Student: The target is dTDP-glucose synthase from Cyanophyceae: MRGEIDANSQVIGRVQIGQGSKIINSTIRGPVIIGENCHIENCFIGPYSSVANGVKLIDADIEHSVILKDATIIGIHQRIVDSVIGRRAKLEIAPQRPKALRFMIGDDSHVELV

The starting antibody Fv, numbered sequentially along its heavy chain (HC) and light chain (LC), is: VH: DVQLQESGPSLVKPSQTLSLTCSVTGDSITRVSWSWIRKFPGNRLEYMGYVNNEGNAFYNPSLKSRISITRDTSKNQYYLDLNSVTTEDTATYYCANEYTMYWGQGTLVTVSA VL: DIVLTQSPATLSVTPGNSVSLSCRASQSVSIELHWYQQKSHESPRLLIKFAYVLQSGIPSRFSGSGSGTDFTLSINSVETEDFGMYFCQQTLTSPDTFGGGTKLEIK

Co-folded model of the target and the binder:
Amino acid sequence: MRGEIDANSQVIGRVQIGQGSKIINSTIRGPVIIGENCHIENCFIGPYSSVANGVKLIDADIEHSVILKDATIIGIHQRIVDSVIGRRAKLEIAPQRPKALRFMIGDDSHVELV
Amino acid sequence: DVQLQESGPSLVKPSQTLSLTCSVTGDSITRVSWSWIRKFPGNRLEYMGYVNNEGNAFYNPSLKSRISITRDTSKNQYYLDLNSVTTEDTATYYCANEYTMYWGQGTLVTVSA
Amino acid sequence: DIVLTQSPATLSVTPGNSVSLSCRASQSVSIELHWYQQKSHESPRLLIKFAYVLQSGIPSRFSGSGSGTDFTLSINSVETEDFGMYFCQQTLTSPDTFGGGTKLEIK
């Protein structure tokens, strides 16, 4: 474990955390791999998840998912499961917008909403 | 709760070294990164640098070889040394937790002959 | 270094009215823009992290918006305790930099 983990965080099971990553007020239940220079705050990261370098997760709950390099997930109040989130993708709550979904998604995407 | 307290001299003569201590209570300084920030007269803020959980320091290039940030894990303290000060180094100096972005109360250091 | 330009430098407001404070970056800082309040003789207090994440203990009348280069701190129905200095900070590109501040004062 080479990342910085604050006193309010719990890391349970087999977890790898890359250099420069910050874990703040979060619970990580392995097996989980977290890359370098990630920012993980107020999150649950459940088993069989991988978080690539440079990812920002804030107020997120994920499990059994792959989050690719430099993606950002902020304020998604439902658990993200069985998902692949592409490089530099942004999944975010829109705090200043009307209550509506807005997608910028390309060919062959598959989205399930509940 | 984590608390930070700056201490050191309030007056330093030009060309001397400014040395400050940040005393941390409520957590180990080896867990996360800790920084120094200063506020000049006229409300300009400057990020000076930090020491990470492994004890490695990183500095604002504008301060180059004048700055040193070190720590003593047995005392749970980290330090700022700023060499060759001038009156332009007069400022309020803050220590801060890099994670919570929580700042100490600050200490005014005046550089004058 | 990334320059953060805050405007206006001084903002006079009657309590109960709403205001918006601007922070503009010289190049994109993505969402790595944070807002602080500093009252006289106090240290800065973090209000908003990552452009729009309200910190625990901060009243809900505070909100943030923006990404990239243009950011706004909004205070809905200003209260007398809100007067003071407001600073933005970017943390994307080393070294971290701060804006010059906006003074919020009673009209």
């Amino acid at each position: 474990m080479r990342g910085e983990i604050d006193a309010n965080s719990q890391v349970i099971g087999r977890v790898q955390i890359g250099q420069g990553s910050k874990i703040i007020n979060s619970t990580i239940r392995g097996p989980v791999i977290i890359g370098e220079n990630c920012h993980i705050e107020n999150c649950f990261i459940g088993p069989y998840s991988s978080v690539a370098n440079g990812v920002k997760l804030i107020d997120a709950d994920i499990e059994h998912s792959v989050i690719l390099k430099d993606a950002t997930i902020i304020g998604i109040h439902q658990r993200i499961v069985d998902s692949v989130i592409g490089r530099r993708a942004k999944l975010e709550i829109a705090p200043q917008r009307p209550k509506a979904l807005r997608f910028m998604i390309g060919d062959d995407s598959h989205v399930e909403l509940v | 709760d984590v608390q930070l307290q700056e201490s050191g001299p309030s007056l330093v003569k030009p060309s001397q070294t400014l040395s400050l201590t940040c005393s941390v209570t409520g957590d180990s300084i080896t867990r996360v990164s800790w920084s120094w920030i200063r506020k000049f007269p006229g409300n300009r803020l400057e990020y000076m640098g930090y020491v990470n959980n492994e004890g490695n320091a990183f500095y604002n290039p504008s301060l180059k070889s004048r700055i040193s940030i070190t720590r003593d894990t047995s005392k749970n303290q980290y330090y700022l040394d700023l060499n060759s000060v001038t009156t332009e180094d007069t400022a309020t100096y803050y220590c801060a937790n890099e994670y919570t972005m929580y700042w100490g109360q600050g200490t005014l250091v005046t550089v004058s002959a | 270094d990334i320059v953060l330009t805050q405007s206006p430098a001084t903002l006079s407001v009657t309590p109960g009215n709403s205001v918006s404070l601007s922070c503009r970056a010289s190049q994109s800082v993505s969402i790595e823009l944070h807002w602080y309040q500093q009252k006289s003789h106090e240290s800065p207090r973090l209000l908003i992290k990552f452009a729009y994440v309200l910190q625990s203990g901060i009243p809900s009348r505070f909100s943030g918006s923006g990404s990239g280069t243009d950011f706004t701190l909004s205070i809905n129905s200003v209260e007398t305790e809100d007067f003071g200095m407001y600073f933005c900070q970017q943390t994307l590109t080393s070294p971290d930099t701060f804006g010059g501040g906006t003074k919020l004062e009673i009209k």

All structures and binding effects here are computed predictions, not measurements.

State how substituting lysine in place of HC Ser33 alters the interaction with the target.

Tutor: The predicted interaction is greatly diminished. HC Ser33 hydrogen-bonds to target Glu4 through both backbone and side chain, whereas the variant has no reliable pose. Lysine complements glutamate in charge, but is probably too long for this spot.

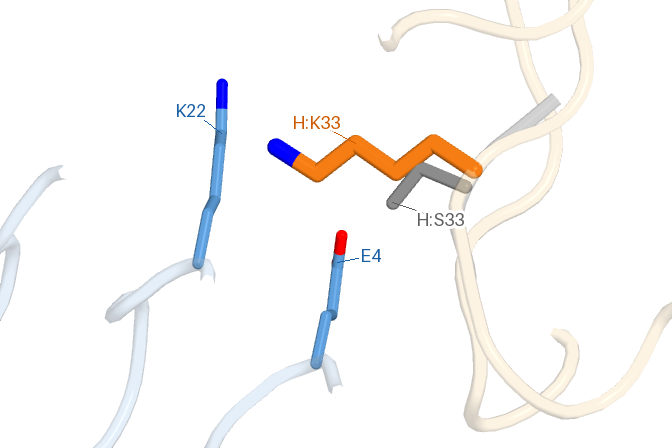
Lysine (orange) in place of HC Ser33 (gray), with target Glu4 and Lys22 (blue). Dashes in these pictures mark polar contacts in a single prediction; the discussion ignores those that don't recur across predictions.

Student: Does tyrosine in place of HC Val32 compromise recognition of the target?

Tutor: Yes, predicted recognition is severely compromised. The valine, in CDR-H1, rests against target Asp6. The variant cannot be placed with confidence, so contacts do not reveal why the larger ring fares poorly in this parent.

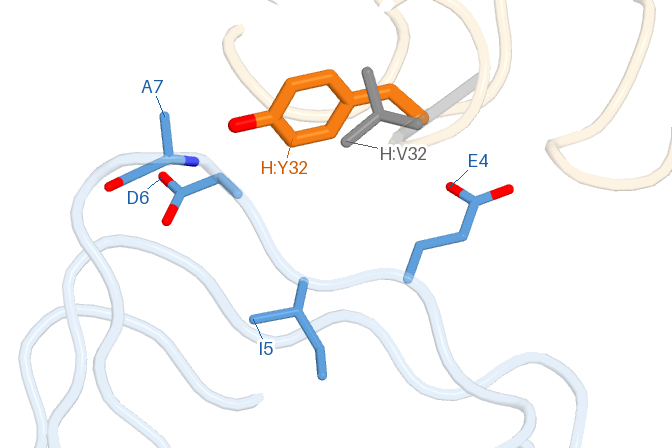
Tyrosine in place of HC Val32, overlaid on the parent's pose, with target Glu4, Ile5, Asp6 and Ala7.

Student: What do serine in place of LC Tyr52 and serine in place of LC Thr91 do to binding?

Tutor: Together they sharply weaken predicted binding. LC Tyr52 lies against target Ile74 and Pro95, while LC Thr91 has no steady contact. No dependable pose emerges. Losing the ring from that nonpolar patch is a plausible cause, but neither substitution is isolated.

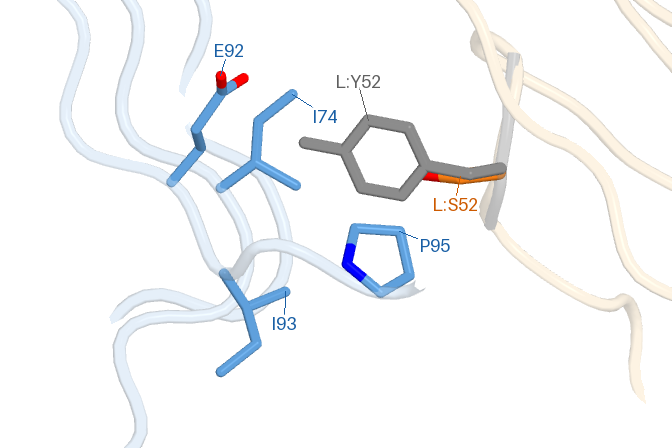
Serine in place of LC Tyr52, overlaid on the parent's pose, with target Ile74, Glu92 and Pro95.

Student: True or false: with histidine in place of LC Tyr52, the antibody no longer binds as well as the parent.

Tutor: True, it is predicted to bind far less well, and its placement is uncertain. Histidine is aromatic but smaller and more polar, which suggests that target Ile74 and Pro95 prefer a broader, more hydrophobic ring.

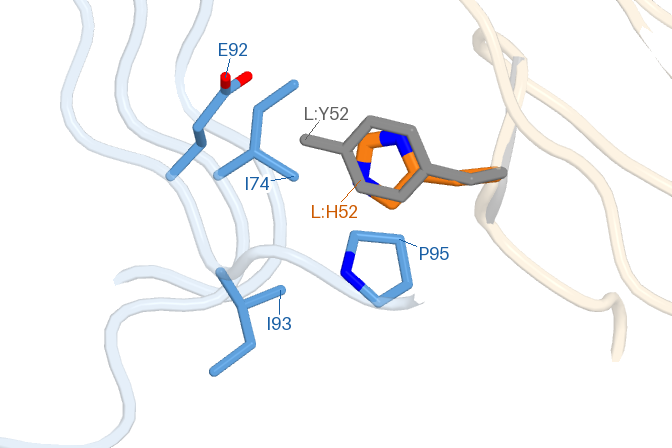
Histidine in place of LC Tyr52, overlaid on the parent's pose, with target Ile74, Glu92 and Pro95.

Student: State how phenylalanine in place of HC Tyr99 alters the interaction.

Tutor: It leaves the modelled interaction essentially unaltered, so the parent stays. Either ring at this CDR-H3 position meets target Asp6, Lys22 and Ile24, and phenylalanine also touches Glu4. The hydroxyl appears dispensable.

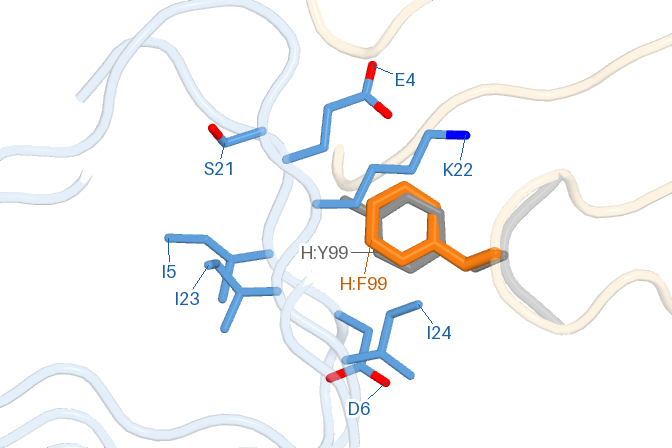
Phenylalanine in place of HC Tyr99, with target Glu4, Asp6, Lys22 and Ile24.

Student: Does leucine in place of LC Ile31 compromise recognition?

Tutor: No, predicted recognition is about the same, and the substitution is not kept. Isoleucine touches target Ile74, while its differently branched isomer touches target Lys90. One packing contact seemingly makes up for the other.

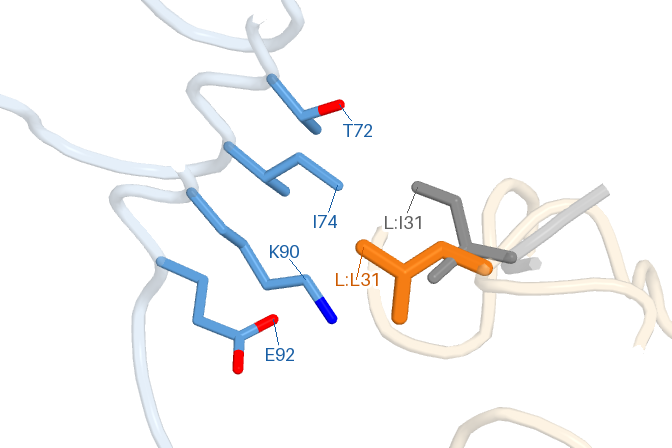
Leucine in place of LC Ile31, with target Thr72, Ile74, Lys90 and Glu92.

Student: What does aspartate in place of LC Glu32 do to binding?

Tutor: It strengthens predicted binding, and this variant becomes the parent. The shorter acid in CDR-L1 keeps the salt bridge to target Lys56 but no longer packs against it. Elsewhere, HC Tyr99 gains a hydrogen bond to target Glu4, and LC Ile31 leaves target Ile74. Holding the charge pair with a shorter side chain may let the antibody settle more favorably.

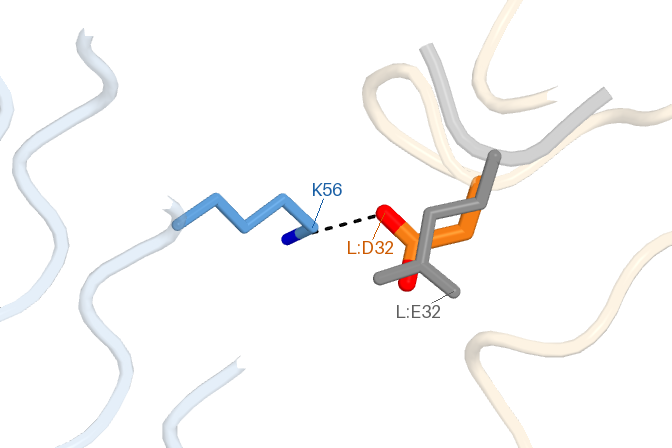
Aspartate in place of LC Glu32, with target Lys56.

Student: True or false: with leucine in place of LC Phe50, the antibody no longer binds as well as the parent.

Tutor: True, it is expected to bind much less well. The phenylalanine in CDR-L2 spans target His39, Lys56 and Ile58, and the variant finds no convincing pose. Leucine is also hydrophobic, but presumably cannot replace that broad, flat face.

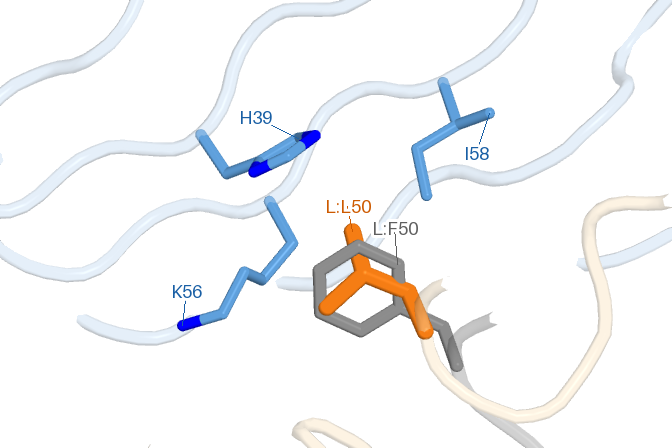
Leucine in place of LC Phe50, with target His39, Lys56 and Ile58.

Student: State how tyrosine in place of HC Phe58, together with phenylalanine in place of HC Tyr99, alters the interaction.

Tutor: The computed interaction is about unchanged, so neither is carried forward. HC position 58 makes no lasting contact either way. HC Phe99 gives up tyrosine's hydrogen bonds to target Glu4 but still presses on Glu4, Asp6, Lys22 and Ile24, again suggesting that the ring matters most.

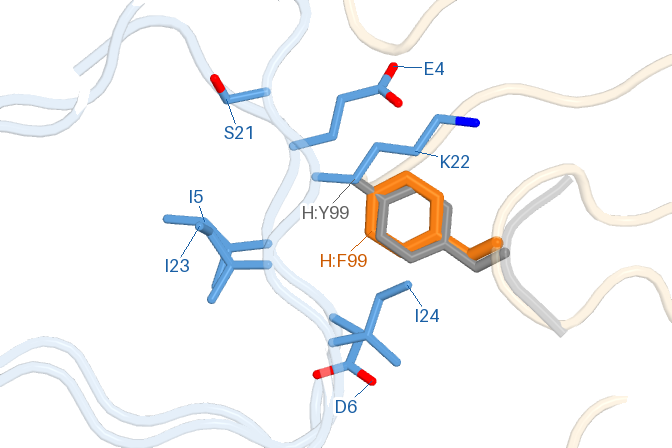
Phenylalanine in place of HC Tyr99, with target Glu4, Asp6, Lys22 and Ile24.

Student: Does tyrosine in place of LC Asp32 compromise recognition?

Tutor: Yes, predicted recognition suffers badly. Tyrosine lies against target Lys56 but cannot form the salt bridge. LC Phe50 also loses that lysine, and HC Tyr99 loses its hydrogen bond to the target Glu4 backbone. HC Asn53 gains one to the target Gly3 backbone and LC Ile31 regains target Ile74, but these apparently do not make up for the charge pair.

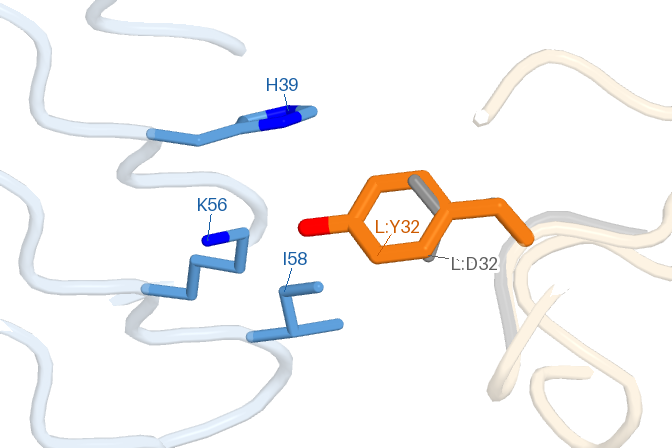
Tyrosine in place of LC Asp32, with the parent overlaid on the variant's pose beside target His39, Lys56 and Ile58.

Student: What does arginine in place of HC Asn53 do to binding?

Tutor: It greatly weakens predicted binding. The asparagine in CDR-H2 sits against target Glu4 and hydrogen-bonds to it through its own backbone. With arginine there is no trustworthy pose. As at HC position 33, bulk near this glutamate may outweigh any charge attraction.

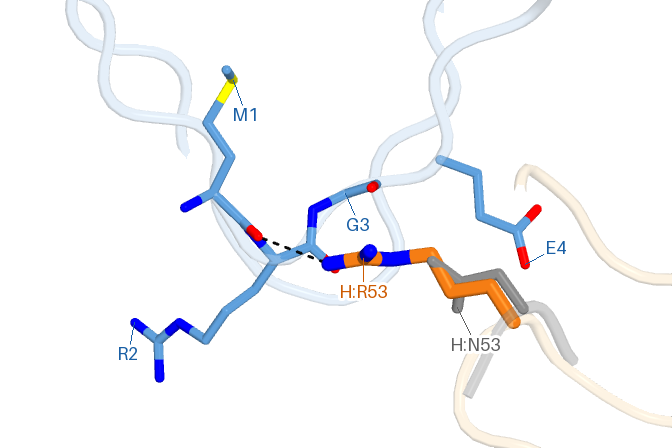
Arginine in place of HC Asn53, with target Arg2, Gly3 and Glu4.

Student: True or false: with serine in place of LC Val53, the antibody no longer binds as well as the parent.

Tutor: False; it is predicted to bind about as well, and the parent stays. Serine trades valine's packing against target Ile58 and Ile74 for a hydrogen bond to target Asp59. That bond may offset other costs: HC Glu98 nears the like-charged target Glu4, HC Tyr99 loses some contact with that residue, and LC Phe50 leaves target Lys56.

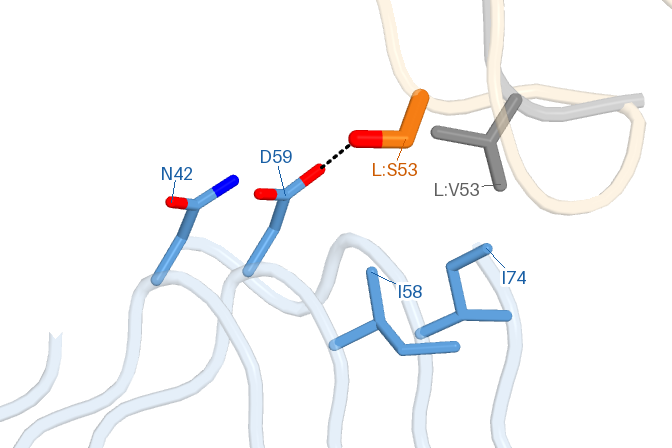
Serine in place of LC Val53, with target Ile58, Asp59 and Ile74.

Student: State how tyrosine in place of HC Val32, with phenylalanine in place of HC Tyr99, alters the interaction.

Tutor: The predicted interaction is enhanced, and both pass into the new parent. HC Tyr32 rests on target Asp6 as valine does. HC Phe99 loses the hydrogen bonds to target Glu4 but extends its packing to target Ile23. Nearby, HC Glu54 gains a salt bridge to target Arg2. HC Arg31 exchanges contact with target Asp6 for a hydrogen bond to the Ile5 backbone, and HC Asn53 loses its backbone hydrogen bond to target Glu4 while gaining a bond to Gln19.

In the starting design, HC Tyr32 alone is predicted to be very harmful and HC Phe99 neutral. The gain therefore seems to depend on context, whether their pairing, LC Asp32, or both.

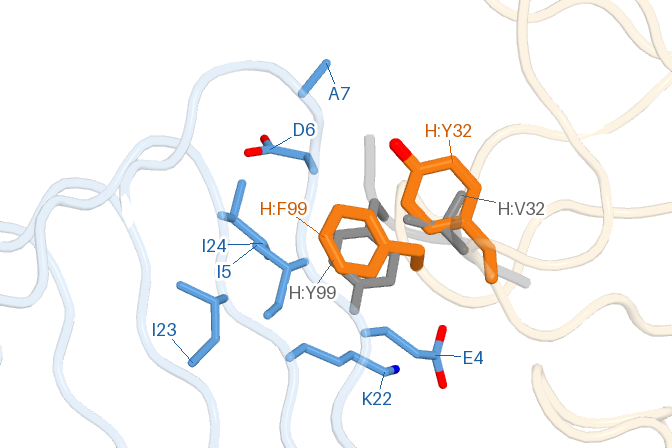
Tyrosine in place of HC Val32 and phenylalanine in place of HC Tyr99, with target Glu4, Asp6, Lys22, Ile23 and Ile24.

Student: Do proline in place of HC Ala57, aspartate in place of HC Glu98 and glutamate in place of LC Gln55 compromise recognition?

Tutor: No, predicted recognition improves, and all three are kept. Either acid at HC position 98 hydrogen-bonds through its backbone to target Lys22. The other two positions have no steady target contact before or after, and LC Val53 loses touch with target Ile58. These contacts do not explain the gain, and no single substitution can take the credit.

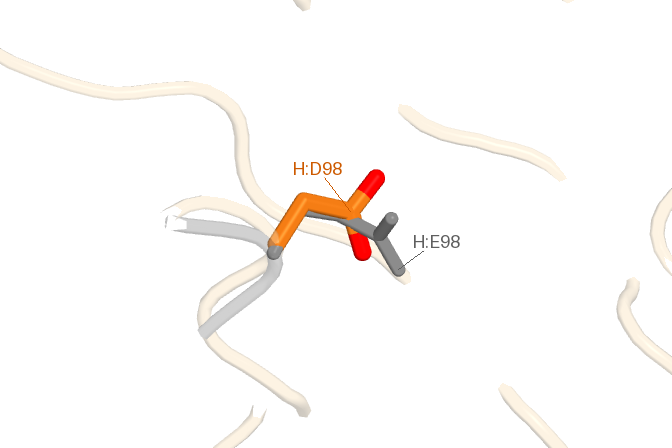
Aspartate in place of HC Glu98, with no target residue close enough to be drawn.

Student: What do phenylalanine in place of LC Tyr52 and leucine in place of LC Val53 do to binding?

Tutor: They weaken predicted binding, so the parent stays. Phenylalanine still meets target Ile74 but lacks the hydrogen bond that tyrosine makes to target Glu92 in this parent. Leucine loses valine's contact with target Ile74 and only grazes Ile58, while HC Arg31 stops packing against target Ile5. The missing hydroxyl, the larger leucine or both could be responsible.

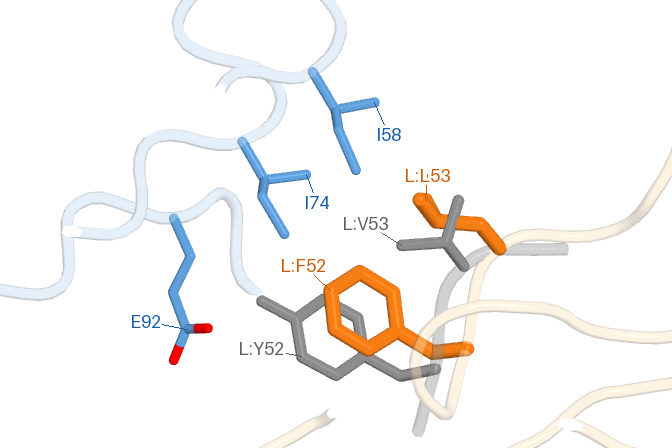
Phenylalanine in place of LC Tyr52 and leucine in place of LC Val53, with target Ile58, Ile74 and Glu92.

Student: Which design is best overall?

Tutor: The one with HC Tyr32, Pro57, Asp98 and Phe99, plus LC Asp32 and Glu55, which is predicted to bind far better than the start. Its sequence is: VH: DVQLQESGPSLVKPSQTLSLTCSVTGDSITRYSWSWIRKFPGNRLEYMGYVNNEGNPFYNPSLKSRISITRDTSKNQYYLDLNSVTTEDTATYYCANDFTMYWGQGTLVTVSA VL: DIVLTQSPATLSVTPGNSVSLSCRASQSVSIDLHWYQQKSHESPRLLIKFAYVLESGIPSRFSGSGSGTDFTLSINSVETEDFGMYFCQQTLTSPDTFGGGTKLEIK

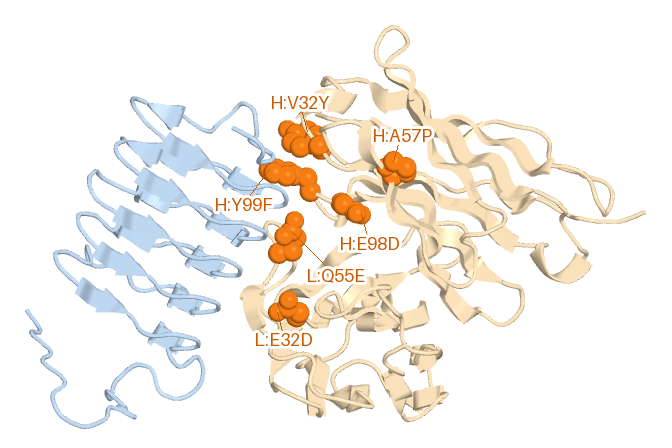
The final complex, with the target pale blue, the antibody pale orange and side chains that differ from the start as orange spheres.

Student: What does this target want from a binder?

Tutor: Along the target's N-terminal loop, the predictions favor compact polar residues, HC Ser33 and Asn53, beside target Glu4. HC Arg31 bonds to the loop's backbone, and HC Glu54 pairs with target Arg2. An aromatic ring at HC position 99 bridges that loop and the target strand from Lys22 to Ile24, with HC Tyr32 favored only in designs that also carry HC Phe99 and LC Asp32.

On the other strands, they favor a short acid, LC Asp32, for target Lys56, while LC Lys49 pairs with target Glu41. Broad rings suit this surface: LC Phe50 over target His39, Lys56 and Ile58, and LC Tyr52 on target Ile74 with a hydrogen bond to Glu92. LC positions 31 and 53 tolerate leucine and serine, respectively.

The predictions argue against long, positive side chains at HC positions 33 and 53, replacing the acid at LC position 32 with a bulky neutral ring, and shrinking the rings at LC positions 50 and 52.